The target is a GYD domain-containing protein from the Terrabacteria group, and the sequence used here may be a single domain of it.

Target sequence: MALYLYQLSYTADSWKAQIQSPQDVRERVAAAGEKLGGRVVHIWYSMGEYDLVAILEYPDTVTIAAASMMILAGGALKAGKTTPLLTIEDGMEALRKAGEAAGLYKPSM

The site is a largely nonpolar helix face and the strands beside it. A 67-residue minibinder lies across this surface with two helices.

Starting binder sequence: SNFLGDGRPLNPREQRIEDRAMEEAFDILDDFERYAEANGGEVDQEYAQRSHRRVKRVVDAAKAEIA

Modelled complex:
């Protein structure tokens, strides 16, 4: 399982429908993910470039790609952006490896 | 966390194959997401299916190369 930041914007038509019949968005997003073995970890409305921001958990790259493509092809969204996330532990390991590579040019001994 | 989802550690060669495949797979996804935004969310479903098949081919080729 891996974590992803997903940022989306709704079409005007989707907003009109949601305003006319407000529903808990957590239920909609959870339902979309369940078919592919994904889940919503956290979700928020956002007040910026995107309308909704989610932390998603999916088993692998092929699956999150399928989820994003399926959601966008569904027609409710005018934009979606998927960003893979690293744990702090994985990020620290990446920094350690980068330091080792840079050290190859520092003859200290 | 393993790109292939099986959890086993990868050696340095296998890791480079995974990193390259991961980068290519996310490039395909990013291209698709930019296409959707450029078209206001009007997405050709056949293009979406083709894009997904391209991602799957990249991943499957990496799995075969590592195996």

On the target, the helix contributes residues from Thr61 to Ala73, and the strands contribute Tyr4 and much of the stretch from Lys78 to Pro84. Every structure and effect on binding described here is a computed estimate, presumably sensible but never measured. Each variant makes one replacement in the working design, the best binder so far, and is compared with it.

The first variant has alanine in place of Phe26, a first-helix residue resting against target Tyr4, Thr61 and Pro84. Predicted affinity falls sharply. No reliable bound arrangement emerges, probably because a methyl group cannot fill the space the ring leaves.

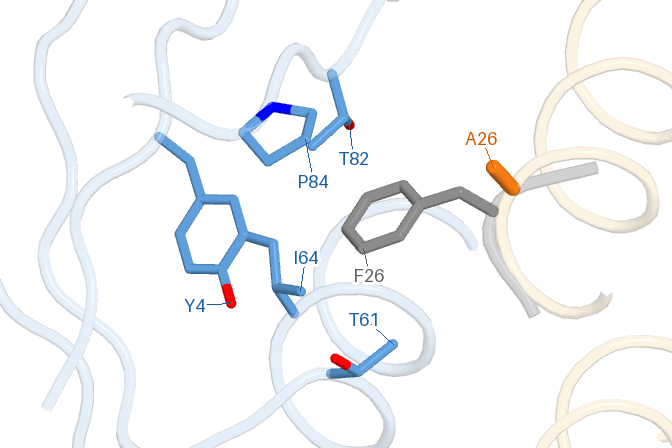
Alanine (orange) in place of Phe26 (gray), overlaid on the earlier pose, with target Tyr4, Thr61 and Pro84 in blue. Here and below, any dashes link polar atoms that lie close in one sampled model; the text follows the consensus of the predictions, so the two can differ.

Arginine in place of Leu29 alters the next turn of that helix, where leucine touches target Ala65 and Thr82. This variant is expected to be a much weaker binder. Its position on the target is uncertain, and burying a long, charged side chain is the likely cost.

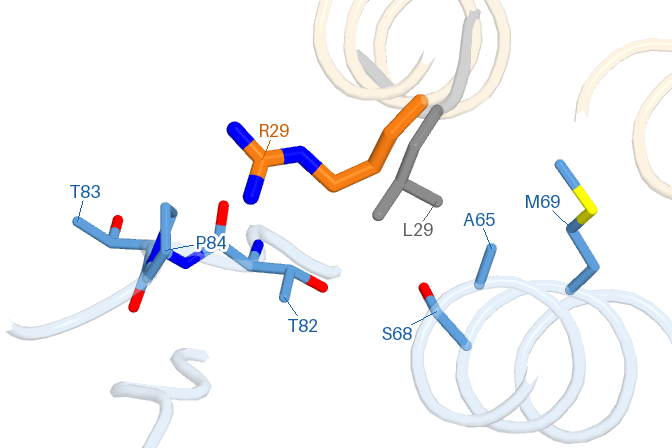
Arginine in place of Leu29, overlaid on the earlier pose near target Ala65 and Thr82.

Asparagine in place of Phe26 exchanges the ring on target Tyr4, Thr61 and Pro84 for an amide. The result is a large predicted loss, with no dependable model of the complex. Asparagine is presumably too small and polar for this patch.

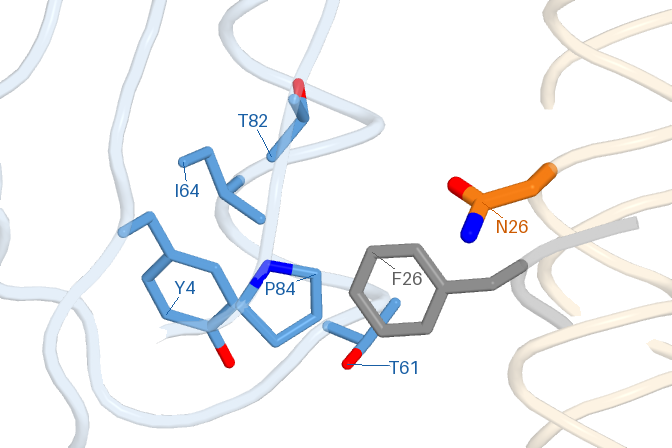
Asparagine in place of Phe26, with target Tyr4, Thr61 and Pro84.

On the binder's second helix, leucine goes in place of His52, which touches target Ala66. Predicted affinity rises. Leucine reaches target Ala65 and Met69 as well as Ala66, suggesting that an aliphatic side chain matches this nonpolar face better than a polar ring does. Leu52 joins the working design.

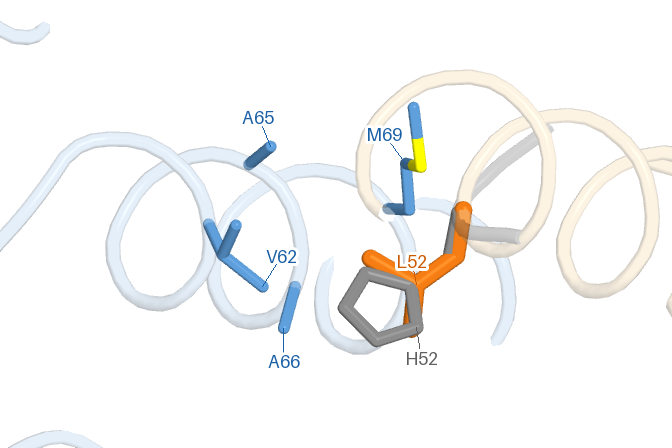
Leucine in place of His52, with target Ala65, Ala66 and Met69.

Valine in place of Glu33 changes a first-helix residue that lies along target Gly80 to Thr82 and hydrogen bonds to Ser68 and Thr82, including the latter's backbone. The replacement is computed to be strongly unfavorable. The binder cannot be placed with confidence, plausibly because valine's side chain can form none of those bonds.

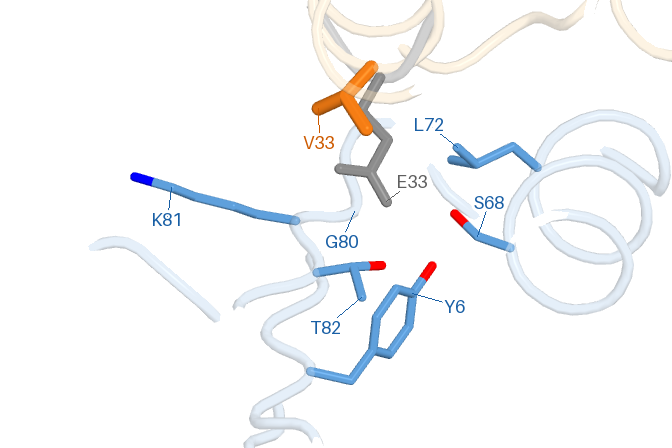
Valine in place of Glu33, overlaid on the earlier pose near target Ser68 and Thr82.

Aspartate in place of Glu37 shortens a first-helix side chain that touches target Ala79 and sits near the like charge of target Glu49. Predicted affinity is lower. The Ala79 contact survives and the charges are no longer close, so the contacts do not explain the loss.

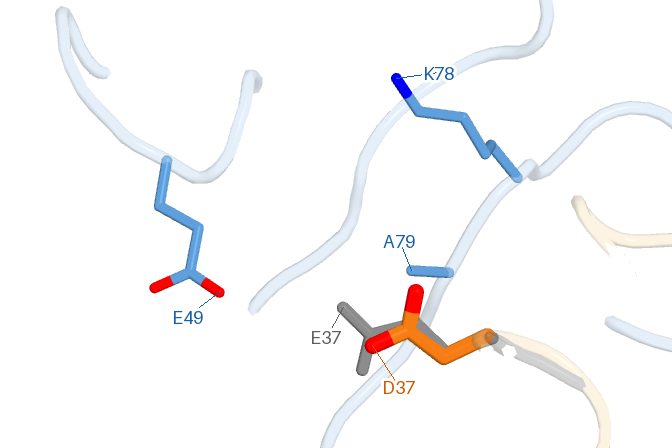
Aspartate in place of Glu37, with target Glu49 and Ala79.

Methionine in place of Phe26 offers a flexible chain where the ring meets target Tyr4, Thr61 and Pro84. Predicted affinity is about the same. Methionine lies against target Thr82 and Pro84, and binder Gln45 gains a hydrogen bond to the backbone of target Ala73. Nonpolar bulk seems to matter more here than aromaticity. The working design keeps Phe26.

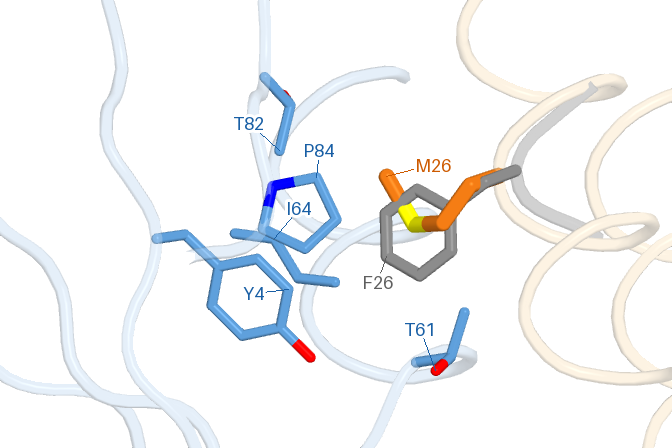
Methionine in place of Phe26, with target Tyr4, Thr82 and Pro84.

Tryptophan in place of Glu37 removes the acid that touches target Ala79 near target Glu49. This is expected to be a weaker binder. The ring contacts target Glu49, Tyr50 and Ala79, so the wider contact brings no predicted benefit, for reasons that are unclear.

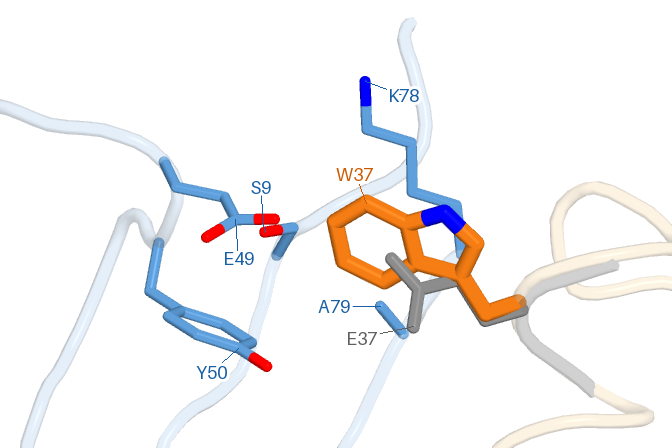
Tryptophan in place of Glu37, with target Glu49, Tyr50 and Ala79.

Glutamate in place of Lys56 reverses a second-helix charge that leans on target Val62. Predicted affinity holds steady. Glutamate makes the same contact, which probably depends on the carbon chain both residues share. Lys56 stays.

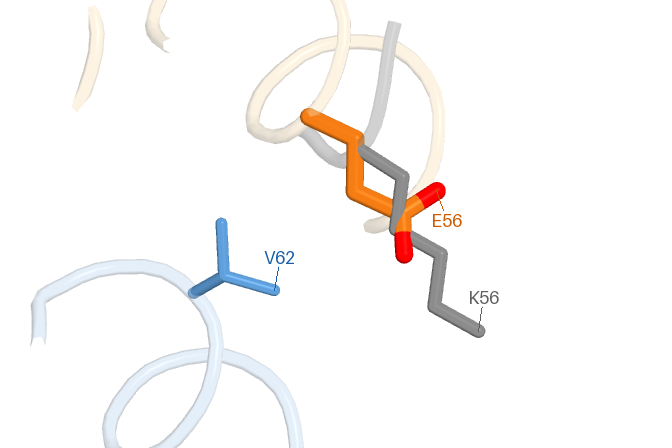
Glutamate in place of Lys56, beside target Val62.

Alanine in place of Glu33 trims the side chain that hydrogen bonds to target Ser68 and Thr82. Predicted affinity is far lower, and the bound arrangement is uncertain. Together with the valine result, this points to a need for glutamate's reach and polar tip.

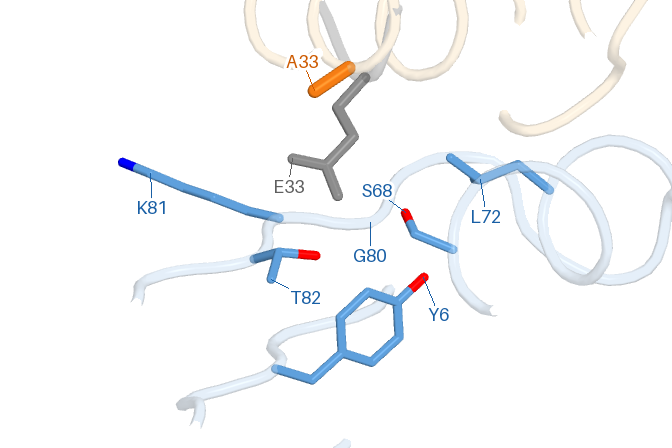
Alanine in place of Glu33, overlaid on the earlier pose near target Ser68 and Thr82.

In the loop between the binder's helices, valine goes in place of Gly41, which only grazes target Leu72, Leu77 and Lys78. The outcome is a predicted loss. Valine meets target Thr11 and Gly75, and binder Arg34 gains a hydrogen bond to the backbone of target Gly80. These additions do not account for the result; the loop may need glycine's backbone freedom.

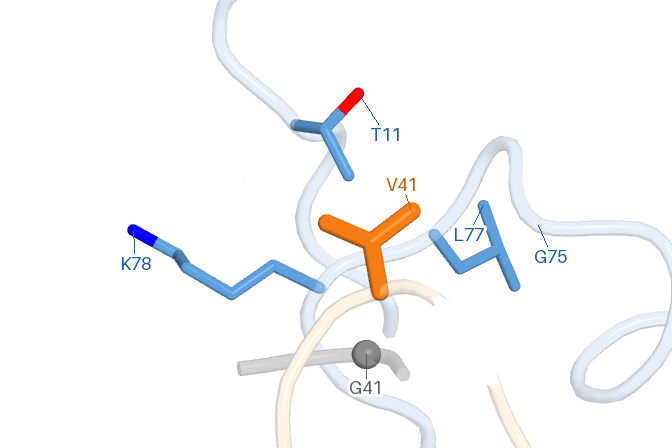
Valine in place of Gly41, with target Thr11 and Gly75.

Tyrosine in place of Asn2 enlarges a residue in the binder's N-terminal loop that brushes target Met1. The replacement is computed to be neutral. Tyrosine rests on target Ala2, perhaps too peripheral a contact to matter, and is not kept.

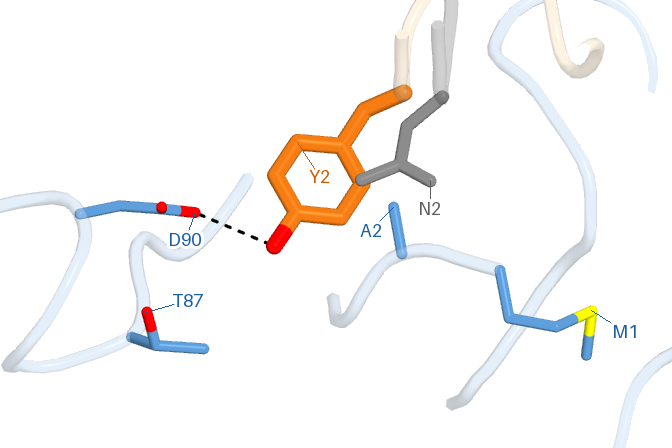
Tyrosine in place of Asn2, with target Met1 and Ala2.

Leucine in place of Ala36 adds bulk where the binder's first helix meets target Leu72. Predicted affinity falls steeply. No trustworthy pose results, which suggests that there is room here for little more than a methyl group.

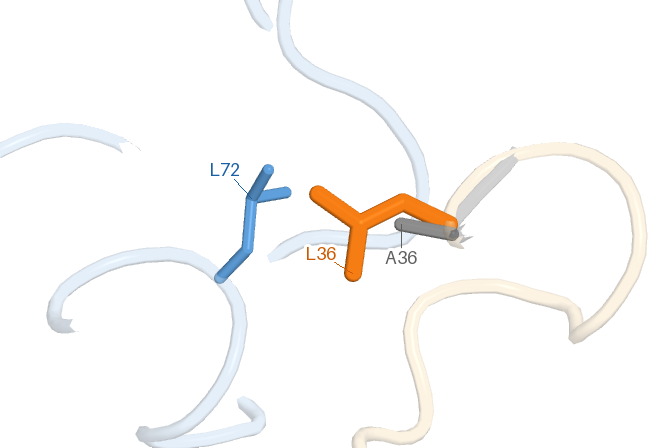
Leucine in place of Ala36, overlaid on the earlier pose near target Leu72.

Tryptophan in place of Phe3 enlarges a ring in the N-terminal loop that touches target Thr61. Predicted affinity is essentially unchanged. Tryptophan contacts target Ala2, Tyr4 and Pro84, and its backbone hydrogen bonds to Thr61. Binder Met22 also reaches target Thr61, and binder Gln45 bonds to the backbone of target Ala73. Why these contacts add nothing is unclear, and Phe3 remains.

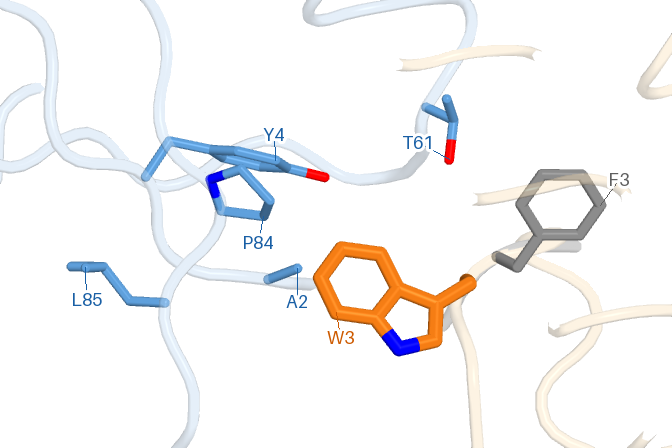
Tryptophan in place of Phe3, with target Ala2, Tyr4, Thr61 and Pro84.

Glutamate in place of Asp31 lengthens a first-helix residue with no consistent target contact. There is neither a predicted gain nor a loss. Glutamate also stays clear of the target, which likely explains the result, and Asp31 is retained.

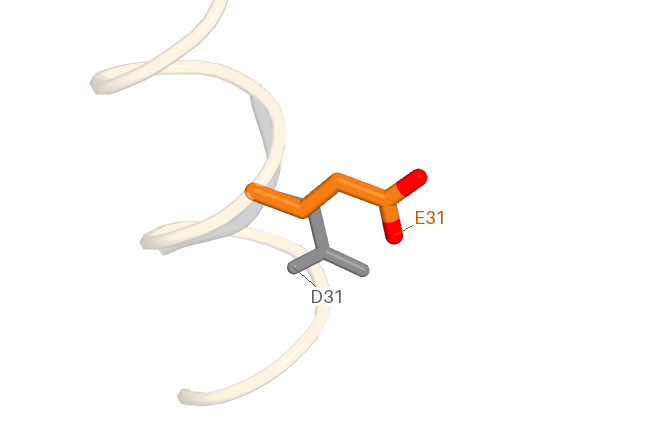
Glutamate in place of Asp31, with no target residue near enough to show.

Leucine in place of Ser51 puts a larger, nonpolar group where the second helix touches target Met69. The variant is expected to be a far weaker binder. It has no reliable placement, possibly because leucine crowds Met69 and holds the surfaces apart.

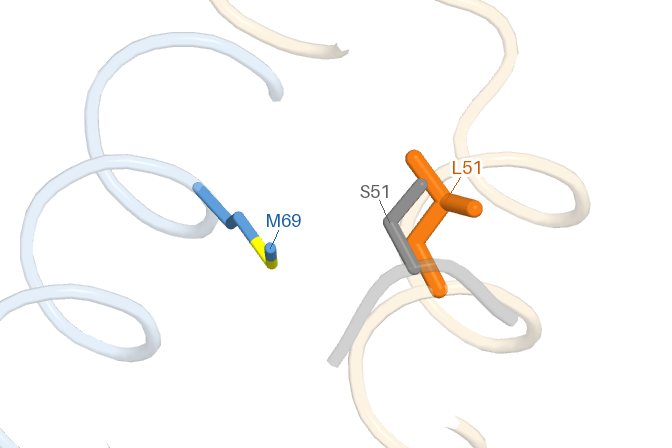
Leucine in place of Ser51, beside target Met69.

Leucine in place of Gly5 adds a side chain at an N-terminal loop position that lacks lasting contact with the target. Predicted affinity stays level. Leucine finds no steady partner either, so it presumably has little to contribute, and Gly5 stays.

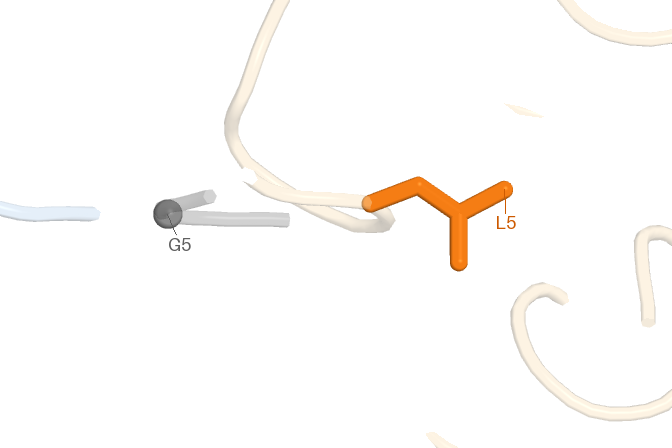
Leucine in place of Gly5, with the earlier binder overlaid on the new pose and no target residue in range.

Isoleucine in place of Leu29 moves the branch point of a side chain that, in the working design, touches target Ala65, Met69 and Thr82. The replacement is computed to be favorable. Isoleucine itself contacts only Ala65, but binder Phe26 now reaches target Thr82 and binder Gln45 hydrogen bonds to the backbone of target Ala73. The new shape may let the surrounding interface settle more closely. Ile29 is carried forward.

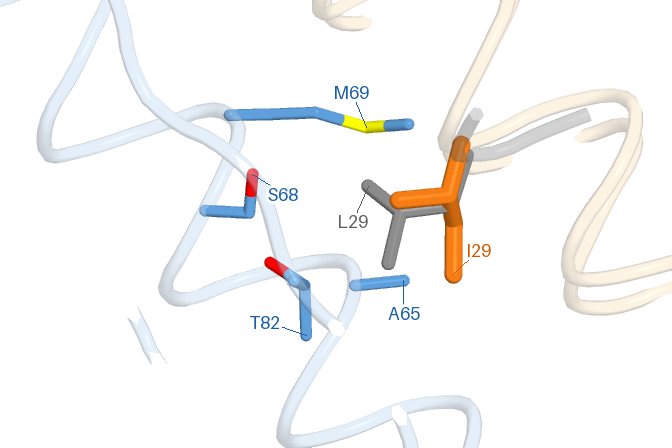
Isoleucine in place of Leu29, with target Ala65, Met69 and Thr82.

The best design overall has leucine in place of His52 and isoleucine in place of Leu29. It is expected to be a much stronger binder than the starting design, and its interface is modelled with confidence.

Final binder sequence: SNFLGDGRPLNPREQRIEDRAMEEAFDIIDDFERYAEANGGEVDQEYAQRSLRRVKRVVDAAKAEIA

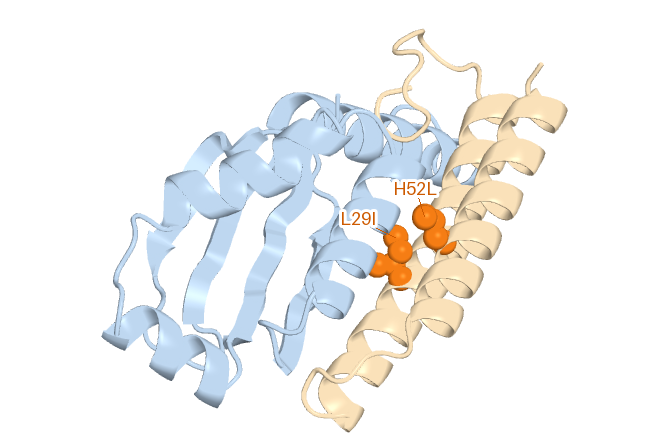
The final complex, with the target pale blue, the binder pale orange, and binder Ile29 and Leu52 as orange spheres.

Against this target, the predictions favor a closely fitted nonpolar interface around a polar anchor. Binder position 26 suits a large nonpolar side chain, phenylalanine or methionine, near target Pro84. Isoleucine is preferred at position 29 against target Ala65, and leucine at 52 across target Ala65, Ala66 and Met69. The anchor is binder Glu33, hydrogen bonded to target Ser68 and Thr82. Small residues are favored at binder positions 36 and 51, facing target Leu72 and Met69, and binder Glu37 and Gly41 do better than the replacements tried.

The predictions argue against small or polar residues at 26, arginine at 29, short nonpolar residues at 33, and added bulk at 36 or 51. The replacements tried in the N-terminal loop and at 31 and 56 make little difference, and extra contacts alone are a poor guide to predicted affinity.